Side-chain swaps in a minibinder against an HPr(Ser) kinase/phosphorylase N-terminal domain protein

The target is an HPr(Ser) kinase/phosphorylase N-terminal domain-containing protein from a Clostridiales bacterium, possibly just one domain of it. Its site is mostly helical, with a greasy patch bordered by polar and charged residues.

Target sequence: MTVNKAINSLSLEIINLTDGDRNIDGGYTGDLLSWVMGKAFYGDAWITIMSNVNILAVSSLLDFSCIILAENVEISDELKAMAAQKGINLLRSEKSSYTLCTELGKLL

Starting binder, 74 residues: QEFLSAAEALERILEAMIKSKLSVEYKLAGLEAIVIYFFFNDEDDLSIEELREFFRKFREKLKKAEEKEEEEEQ

This is the structural model for those sequences.
Amino acid sequence: MTVNKAINSLSLEIINLTDGDRNIDGGYTGDLLSWVMGKAFYGDAWITIMSNVNILAVSSLLDFSCIILAENVEISDELKAMAAQKGINLLRSEKSSYTLCTELGKLL
Amino acid sequence: QEFLSAAEALERILEAMIKSKLSVEYKLAGLEAIVIYFFFNDEDDLSIEELREFFRKFREKLKKAEEKEEEEEQ
Repeated sequence: MTVNKAINSLSLEIINLTDGDRNIDGGYTGDLLSWVMGKAFYGDAWITIMSNVNILAVSSLLDFSCIILAENVEISDELKAMAAQKGINLLRSEKSSYTLCTELGKLL
Repeated sequence: QEFLSAAEALERILEAMIKSKLSVEYKLAGLEAIVIYFFFNDEDDLSIEELREFFRKFREKLKKAEEKEEEEEQ
């Protein structure tokens, strides 16, 4: 399962797509950075409603396959620009975190 | 002159945090602050690969320390 296939299967909005061929090795959902840092794994797709630039640091540290922002959360110009600068796949959906986890889990 | 590299300084800070009496929650919050700092300040001579290795080591040591505390409480 690649990021490109997840985009198509889940109808995700592309905010920044640096590497659509990146493999999704698992999934994680969480809205507390320190908790995510303690529990998530390399290559996870990260489902979250947090939209501050610090999510990019955590994503890069854990080398997530992508970030999927749930519930159509607002995305600042700064976040979009920095995702492009740091080479992070950043996606958005109107669906809830629960729905995204359920649907992504069927694809993994 | 002997100065600690950024990598050596980070390793000493992480070891001190692991040995401290701080809760796991505070140790993770401290790690969060450190990682965010180094991620956005590329002047510190640390690559992302080096940060990932330190983070991996810290997470493993933190899990072992947490397991030891639970055993002692039982």

The binder's second and third helices cover target M37, L61 and A57, with target D63 and K86 at the rim. All structures and binding effects here come from a model, with nothing measured at the bench. Each variant is compared with the parent sequence, the best design so far, and swap positions always refer to the binder.

The variant with L to A at position 31 is predicted to bind far more strongly than the parent sequence. The leucine, on the second helix, rests against target M37, whereas alanine only grazes it. Less bulk may let the helix seat better. This becomes the parent sequence.

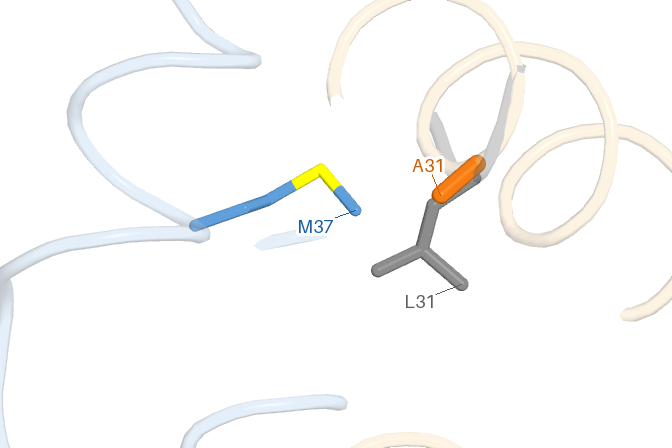
L to A at position 31 beside target M37, with the old side chain gray, the new one orange and target residues blue. In every panel, a dashed line is a polar contact in that particular model; some don't hold up in repeat predictions, and the text doesn't count them.

Grafting on F to P at position 40, L to D at 51 and F to I at 55 greatly loosens the predicted grip. No reliable pose emerges. The original residues cover target V53, A57, M82, M37, L61 and L62. Proline disrupts helices and aspartate suits greasy surfaces poorly, so several causes are plausible.

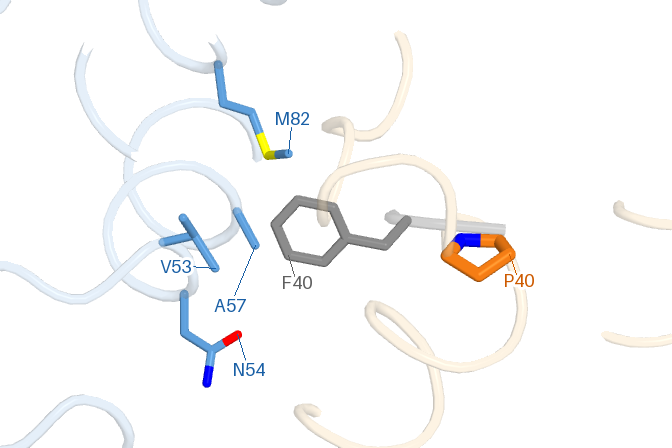
F to P at position 40, overlaid on the parent pose, with target V53, N54, A57 and M82.

With L to Y at position 28, E to V at 32 and R to H at 59, the modelled grip is looser. Tyrosine adds contact with target S34, but valine loses the hydrogen bond to that residue's backbone, and histidine loses those to the target backbone at M37 and A40. The missing bonds may outweigh the gain.

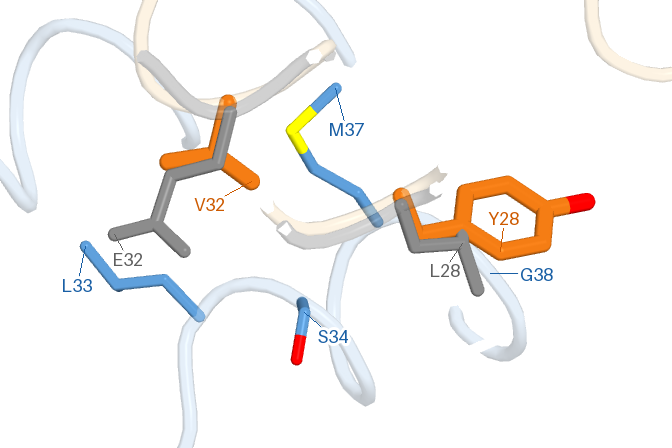
E to V at position 32 and L to Y at 28, with target L33, S34, M37 and G38.

The variant with F to W at position 40 is expected to bind less strongly. Tryptophan keeps the contacts with target V53, A57 and M82, reaches K86 and hydrogen-bonds to N54. Binder F39, however, loses target L56, so the larger ring may displace its neighbor.

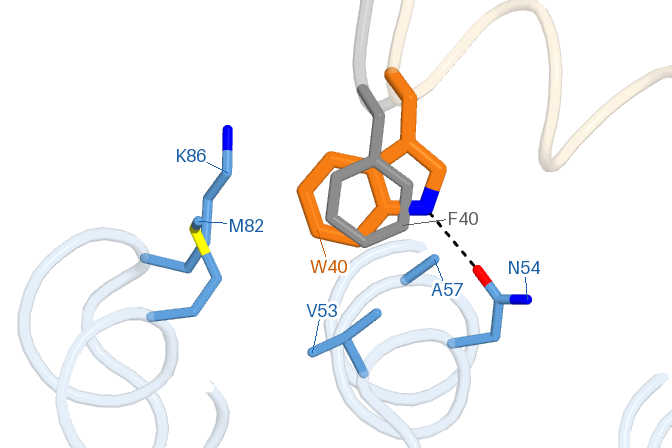
F to W at position 40, with target V53, N54, A57, M82 and K86.

Introducing F to L at position 39, F to W at 40 and I to V at 48 sharply weakens predicted binding. The model cannot place the binder confidently. Binder F39 and I48 both lie against target S60, and shrinking them may compound the cost of tryptophan.

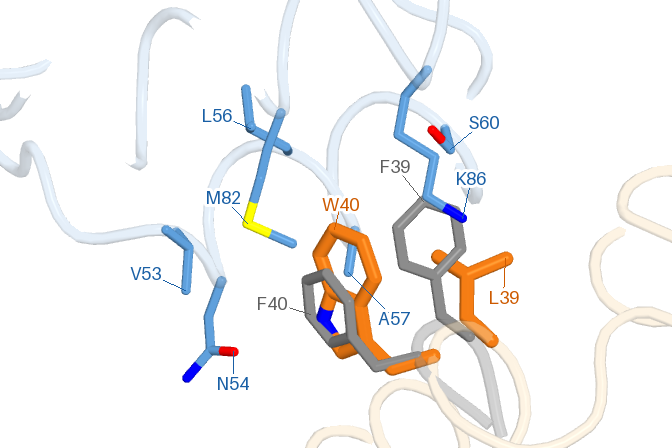
F to W at position 40 and F to L at 39, with target V53, N54, L56, A57, S60, M82 and K86.

After L to Y at position 28, E to Y at 32 and I to Y at 36, the computed grip is much looser. Binder Y32 hydrogen-bonds to target N54 instead of the S34 backbone, while binder Y36 keeps little of isoleucine's contact with N54. Three large rings may crowd this helix face.

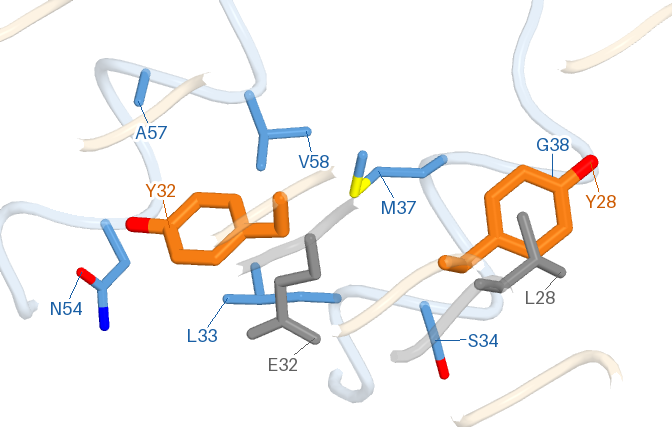
E to Y at position 32 and L to Y at 28, with target L33, S34, M37, G38, N54, A57 and V58.

The variant with V to F at position 35, F to V at 39 and R to I at 59 appears in the model to bind less strongly. Binder F35 meets the same target residues as valine, M37 and L61. Position 39 gives up target L56, S60 and K86, keeping only A57, and isoleucine cannot make arginine's hydrogen bonds. Either loss could matter.

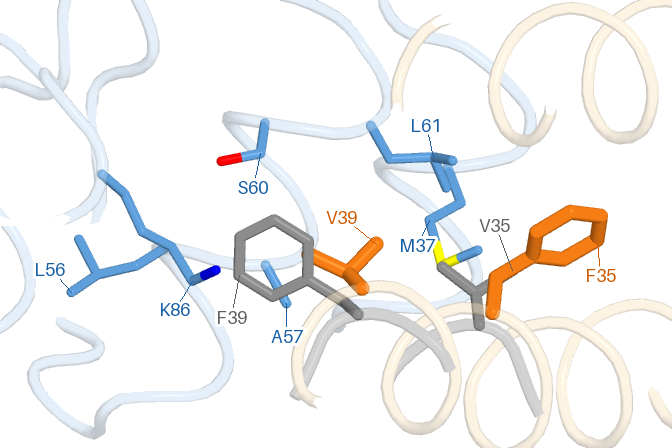
F to V at position 39 and V to F at 35, with target M37, L56, A57, S60, L61 and K86.

Grafting on E to N at position 32 loosens the predicted grip. Asparagine still touches target L33 and M37 but makes no hydrogen bond to the S34 backbone. Valine and tyrosine lack that bond too, which suggests that glutamate's reach and charge suit this spot.

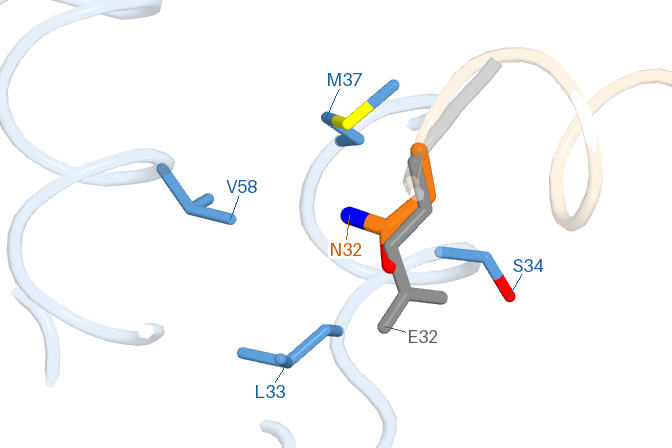
E to N at position 32, with target L33, S34, M37 and V58.

With A to T at position 29, R to Q at 52 and R to Q at 59, the expected grip is far looser. The pose becomes uncertain. Binder A29 only brushes target S34, but the third-helix arginines hydrogen-bond to the target backbone, and binder R52 forms a salt bridge with target D63. Shorter, neutral glutamines probably replace them poorly.

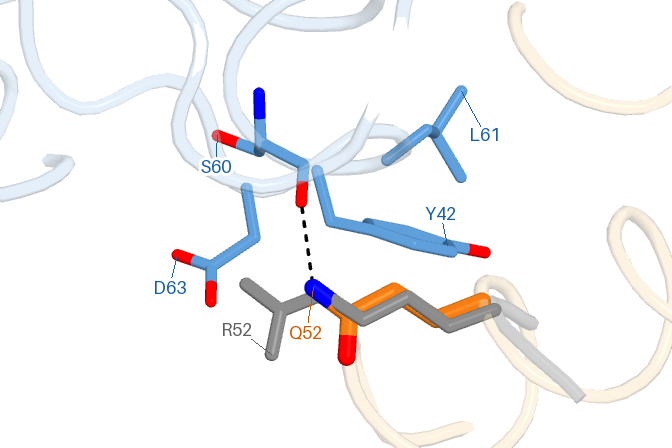
R to Q at position 52, with target Y42, S60, L61 and D63.

The variant with E to A at position 25, L to M at 28 and A to Q at 29 is predicted to bind much less strongly. It finds no dependable pose. In the parent, position 25 has no steady contact, 28 meets target G38 and 29 skims target S34. These sparse contacts do not explain the drop.

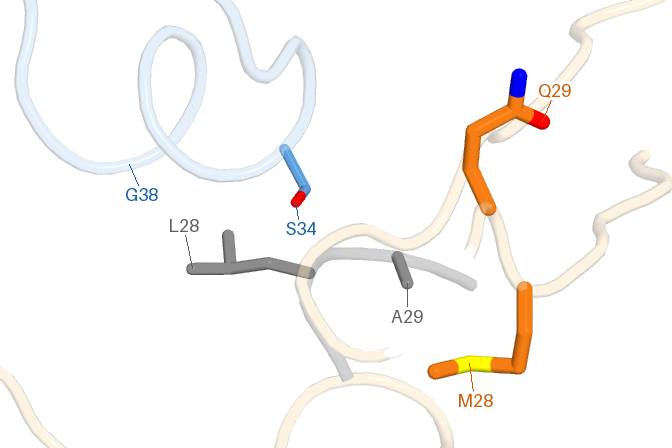
L to M at position 28 and A to Q at 29, overlaid on the parent pose, with target S34 and G38.

Introducing V to H at position 35 greatly loosens the modelled grip. No convincing complex forms. Valine sits against target M37 and L61, where a larger, polar ring would probably be buried without a hydrogen-bond partner.

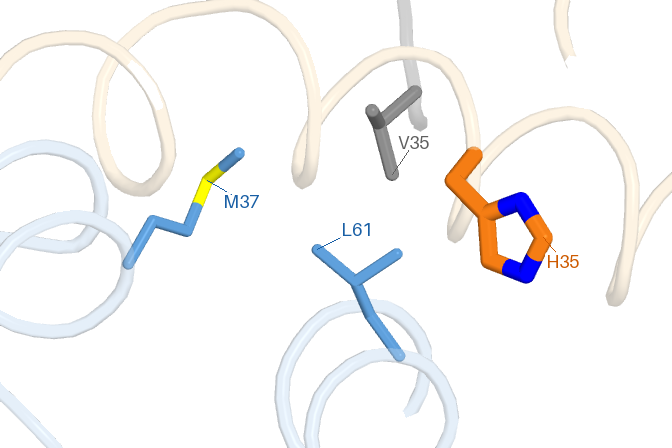
V to H at position 35, overlaid on the parent pose, with target M37 and L61.

After A to Q at position 29, I to A at 36 and R to L at 52, the computed grip is far looser. The binder's placement is again doubtful. Alanine offers target N54 less surface, and leucine cannot pair with target D63. Glutamine at 29 is also a suspect.

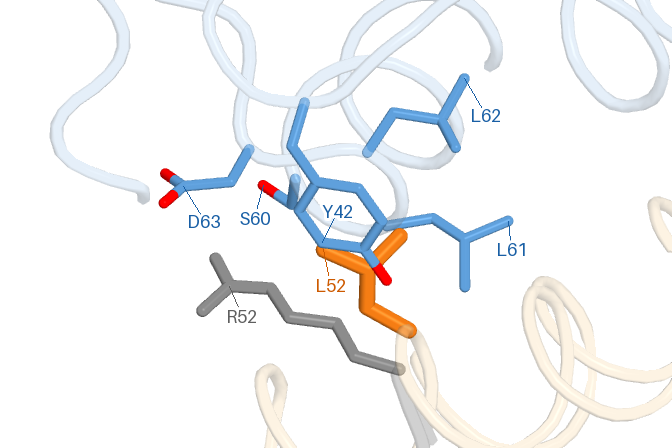
R to L at position 52, overlaid on the parent pose, with target Y42, S60, L61, L62 and D63.

The variant with L to M at position 28, L to M at 51 and E to A at 72 is expected to bind more strongly. Flexible M28 spreads from target G38 onto S34 and M37, and binder E43 gains a salt bridge with target K86. Binder M51 only skims target L61, and position 72 makes no steady contact. No swap is isolated, but all three enter the parent sequence.

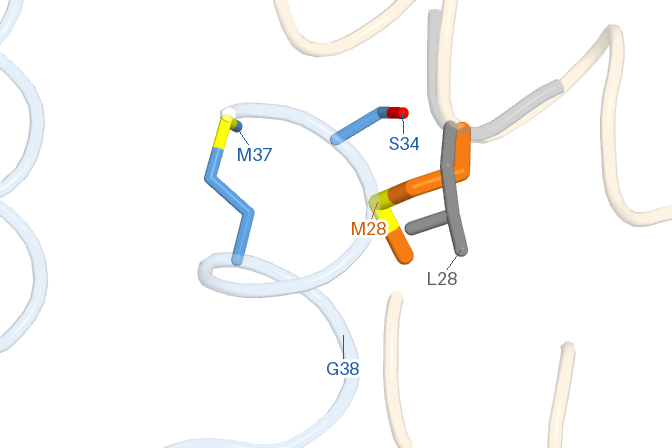
L to M at position 28, with target S34, M37 and G38.

Grafting on L to M at position 22, A to Q at 29 and F to Y at 39 sharply weakens the predicted grip. No trustworthy pose results. Position 22 is in a loop without steady target contact, while binder F39 lies across target L56, A57, S60 and K86. Every variant with glutamine at 29 has lost its pose, hinting at limited room there.

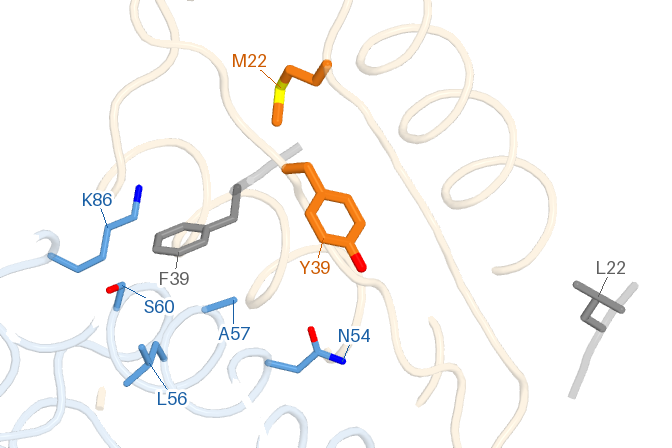
F to Y at position 39 and L to M at 22, overlaid on the parent pose, with target N54, L56, A57, S60 and K86.

With A to H at position 31, V to I at 35 and R to K at 52, the modelled grip is much looser. The pose is unresolved. Histidine restores bulk beside target M37, and isoleucine adds some near target L61. Lysine keeps the charge but may not span target D63 and the S60 backbone as arginine does.

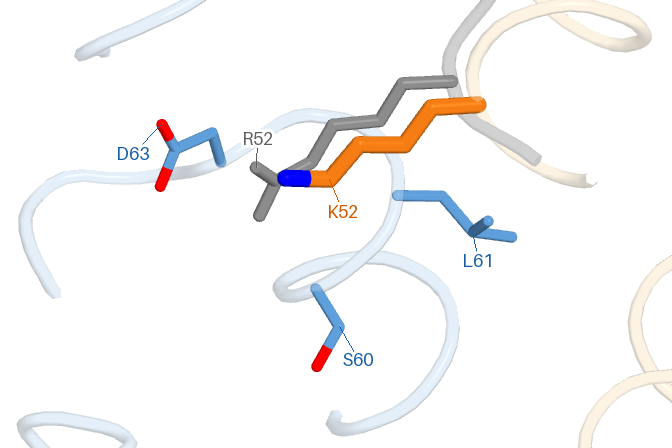
R to K at position 52, with target S60, L61 and D63.

The variant with E to K at position 66 is predicted to bind about as strongly as the parent sequence. Neither residue steadily contacts the target from this part of the third helix, which may explain the indifference to charge. The parent keeps glutamate.

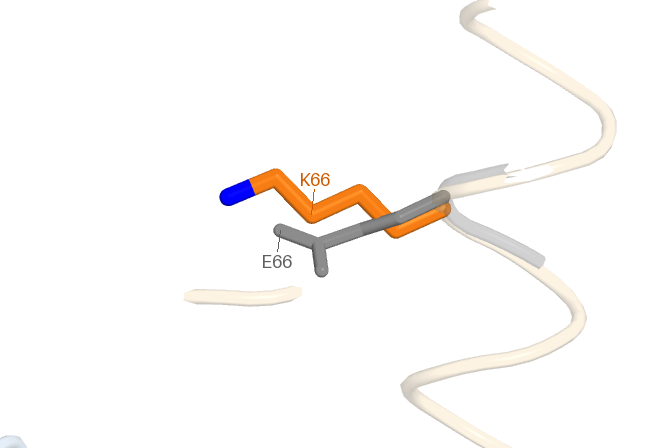
E to K at position 66, with no target residue close enough to draw.

Introducing S to E at position 5, F to Y at 39 and K to E at 63 tightens the predicted grip. Tyrosine retains the ring's contacts and adds a hydrogen bond to target S60, a plausible source of the gain, though it is not tested alone. Its earlier failure therefore probably involves the accompanying swaps. Position 5 has no steady contact, and binder position 63 still just grazes target G38. All three are kept.

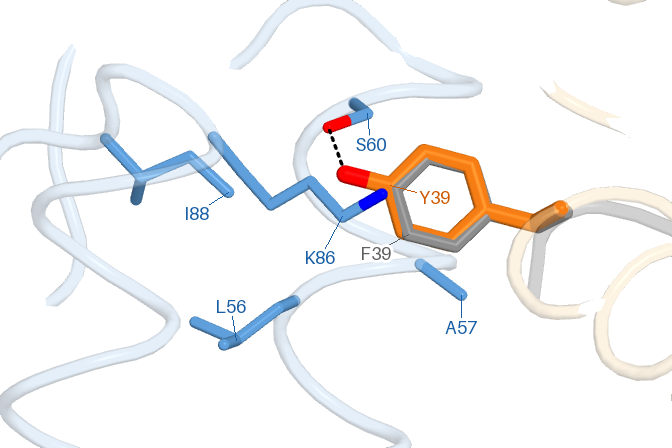
F to Y at position 39, with target L56, A57, S60, K86 and I88.

This last variant is the best overall, with a confidently modelled interface and far stronger predicted binding than the start. It carries E5, M28, A31, Y39, M51, E63 and A72.

Final binder: QEFLEAAEALERILEAMIKSKLSVEYKMAGAEAIVIYFYFNDEDDLSIEEMREFFRKFREKLEKAEEKEEEAEQ

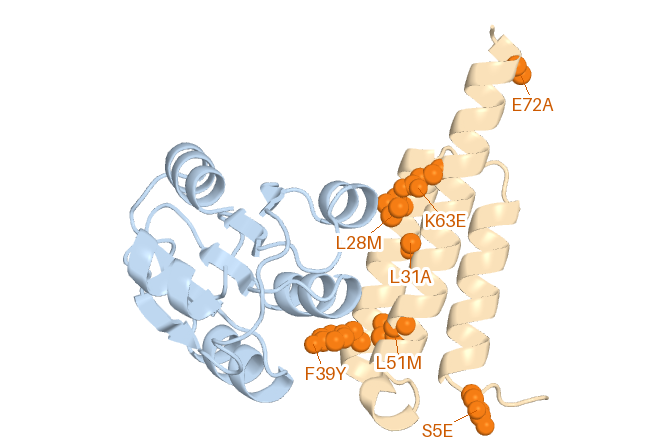
The final complex, target pale blue and binder pale orange, with side chains that differ from the start as orange spheres.

The predictions favor a closely fitted nonpolar center: alanine at binder position 31, valine at 35 against target L61, and phenylalanines at 40, over target V53, A57 and M82, and at 55, over target M37, L61 and L62. Isoleucines at 36 and 48 fill in around them. Methionine at 28 and tyrosine at 39 also appear favorable, though only in combinations.

At the rim, the predictions favor long charged side chains: binder E32 for the target S34 backbone, binder E43 for target K86, binder R52 for target D63 and the S60 backbone, and binder R59 for the target backbone at M37 and A40. Single swaps argue against leucine at 31, asparagine at 32, histidine at 35 and tryptophan at 40. Combined swaps caution, less conclusively, against enlarging position 29, shrinking 39 or replacing either arginine.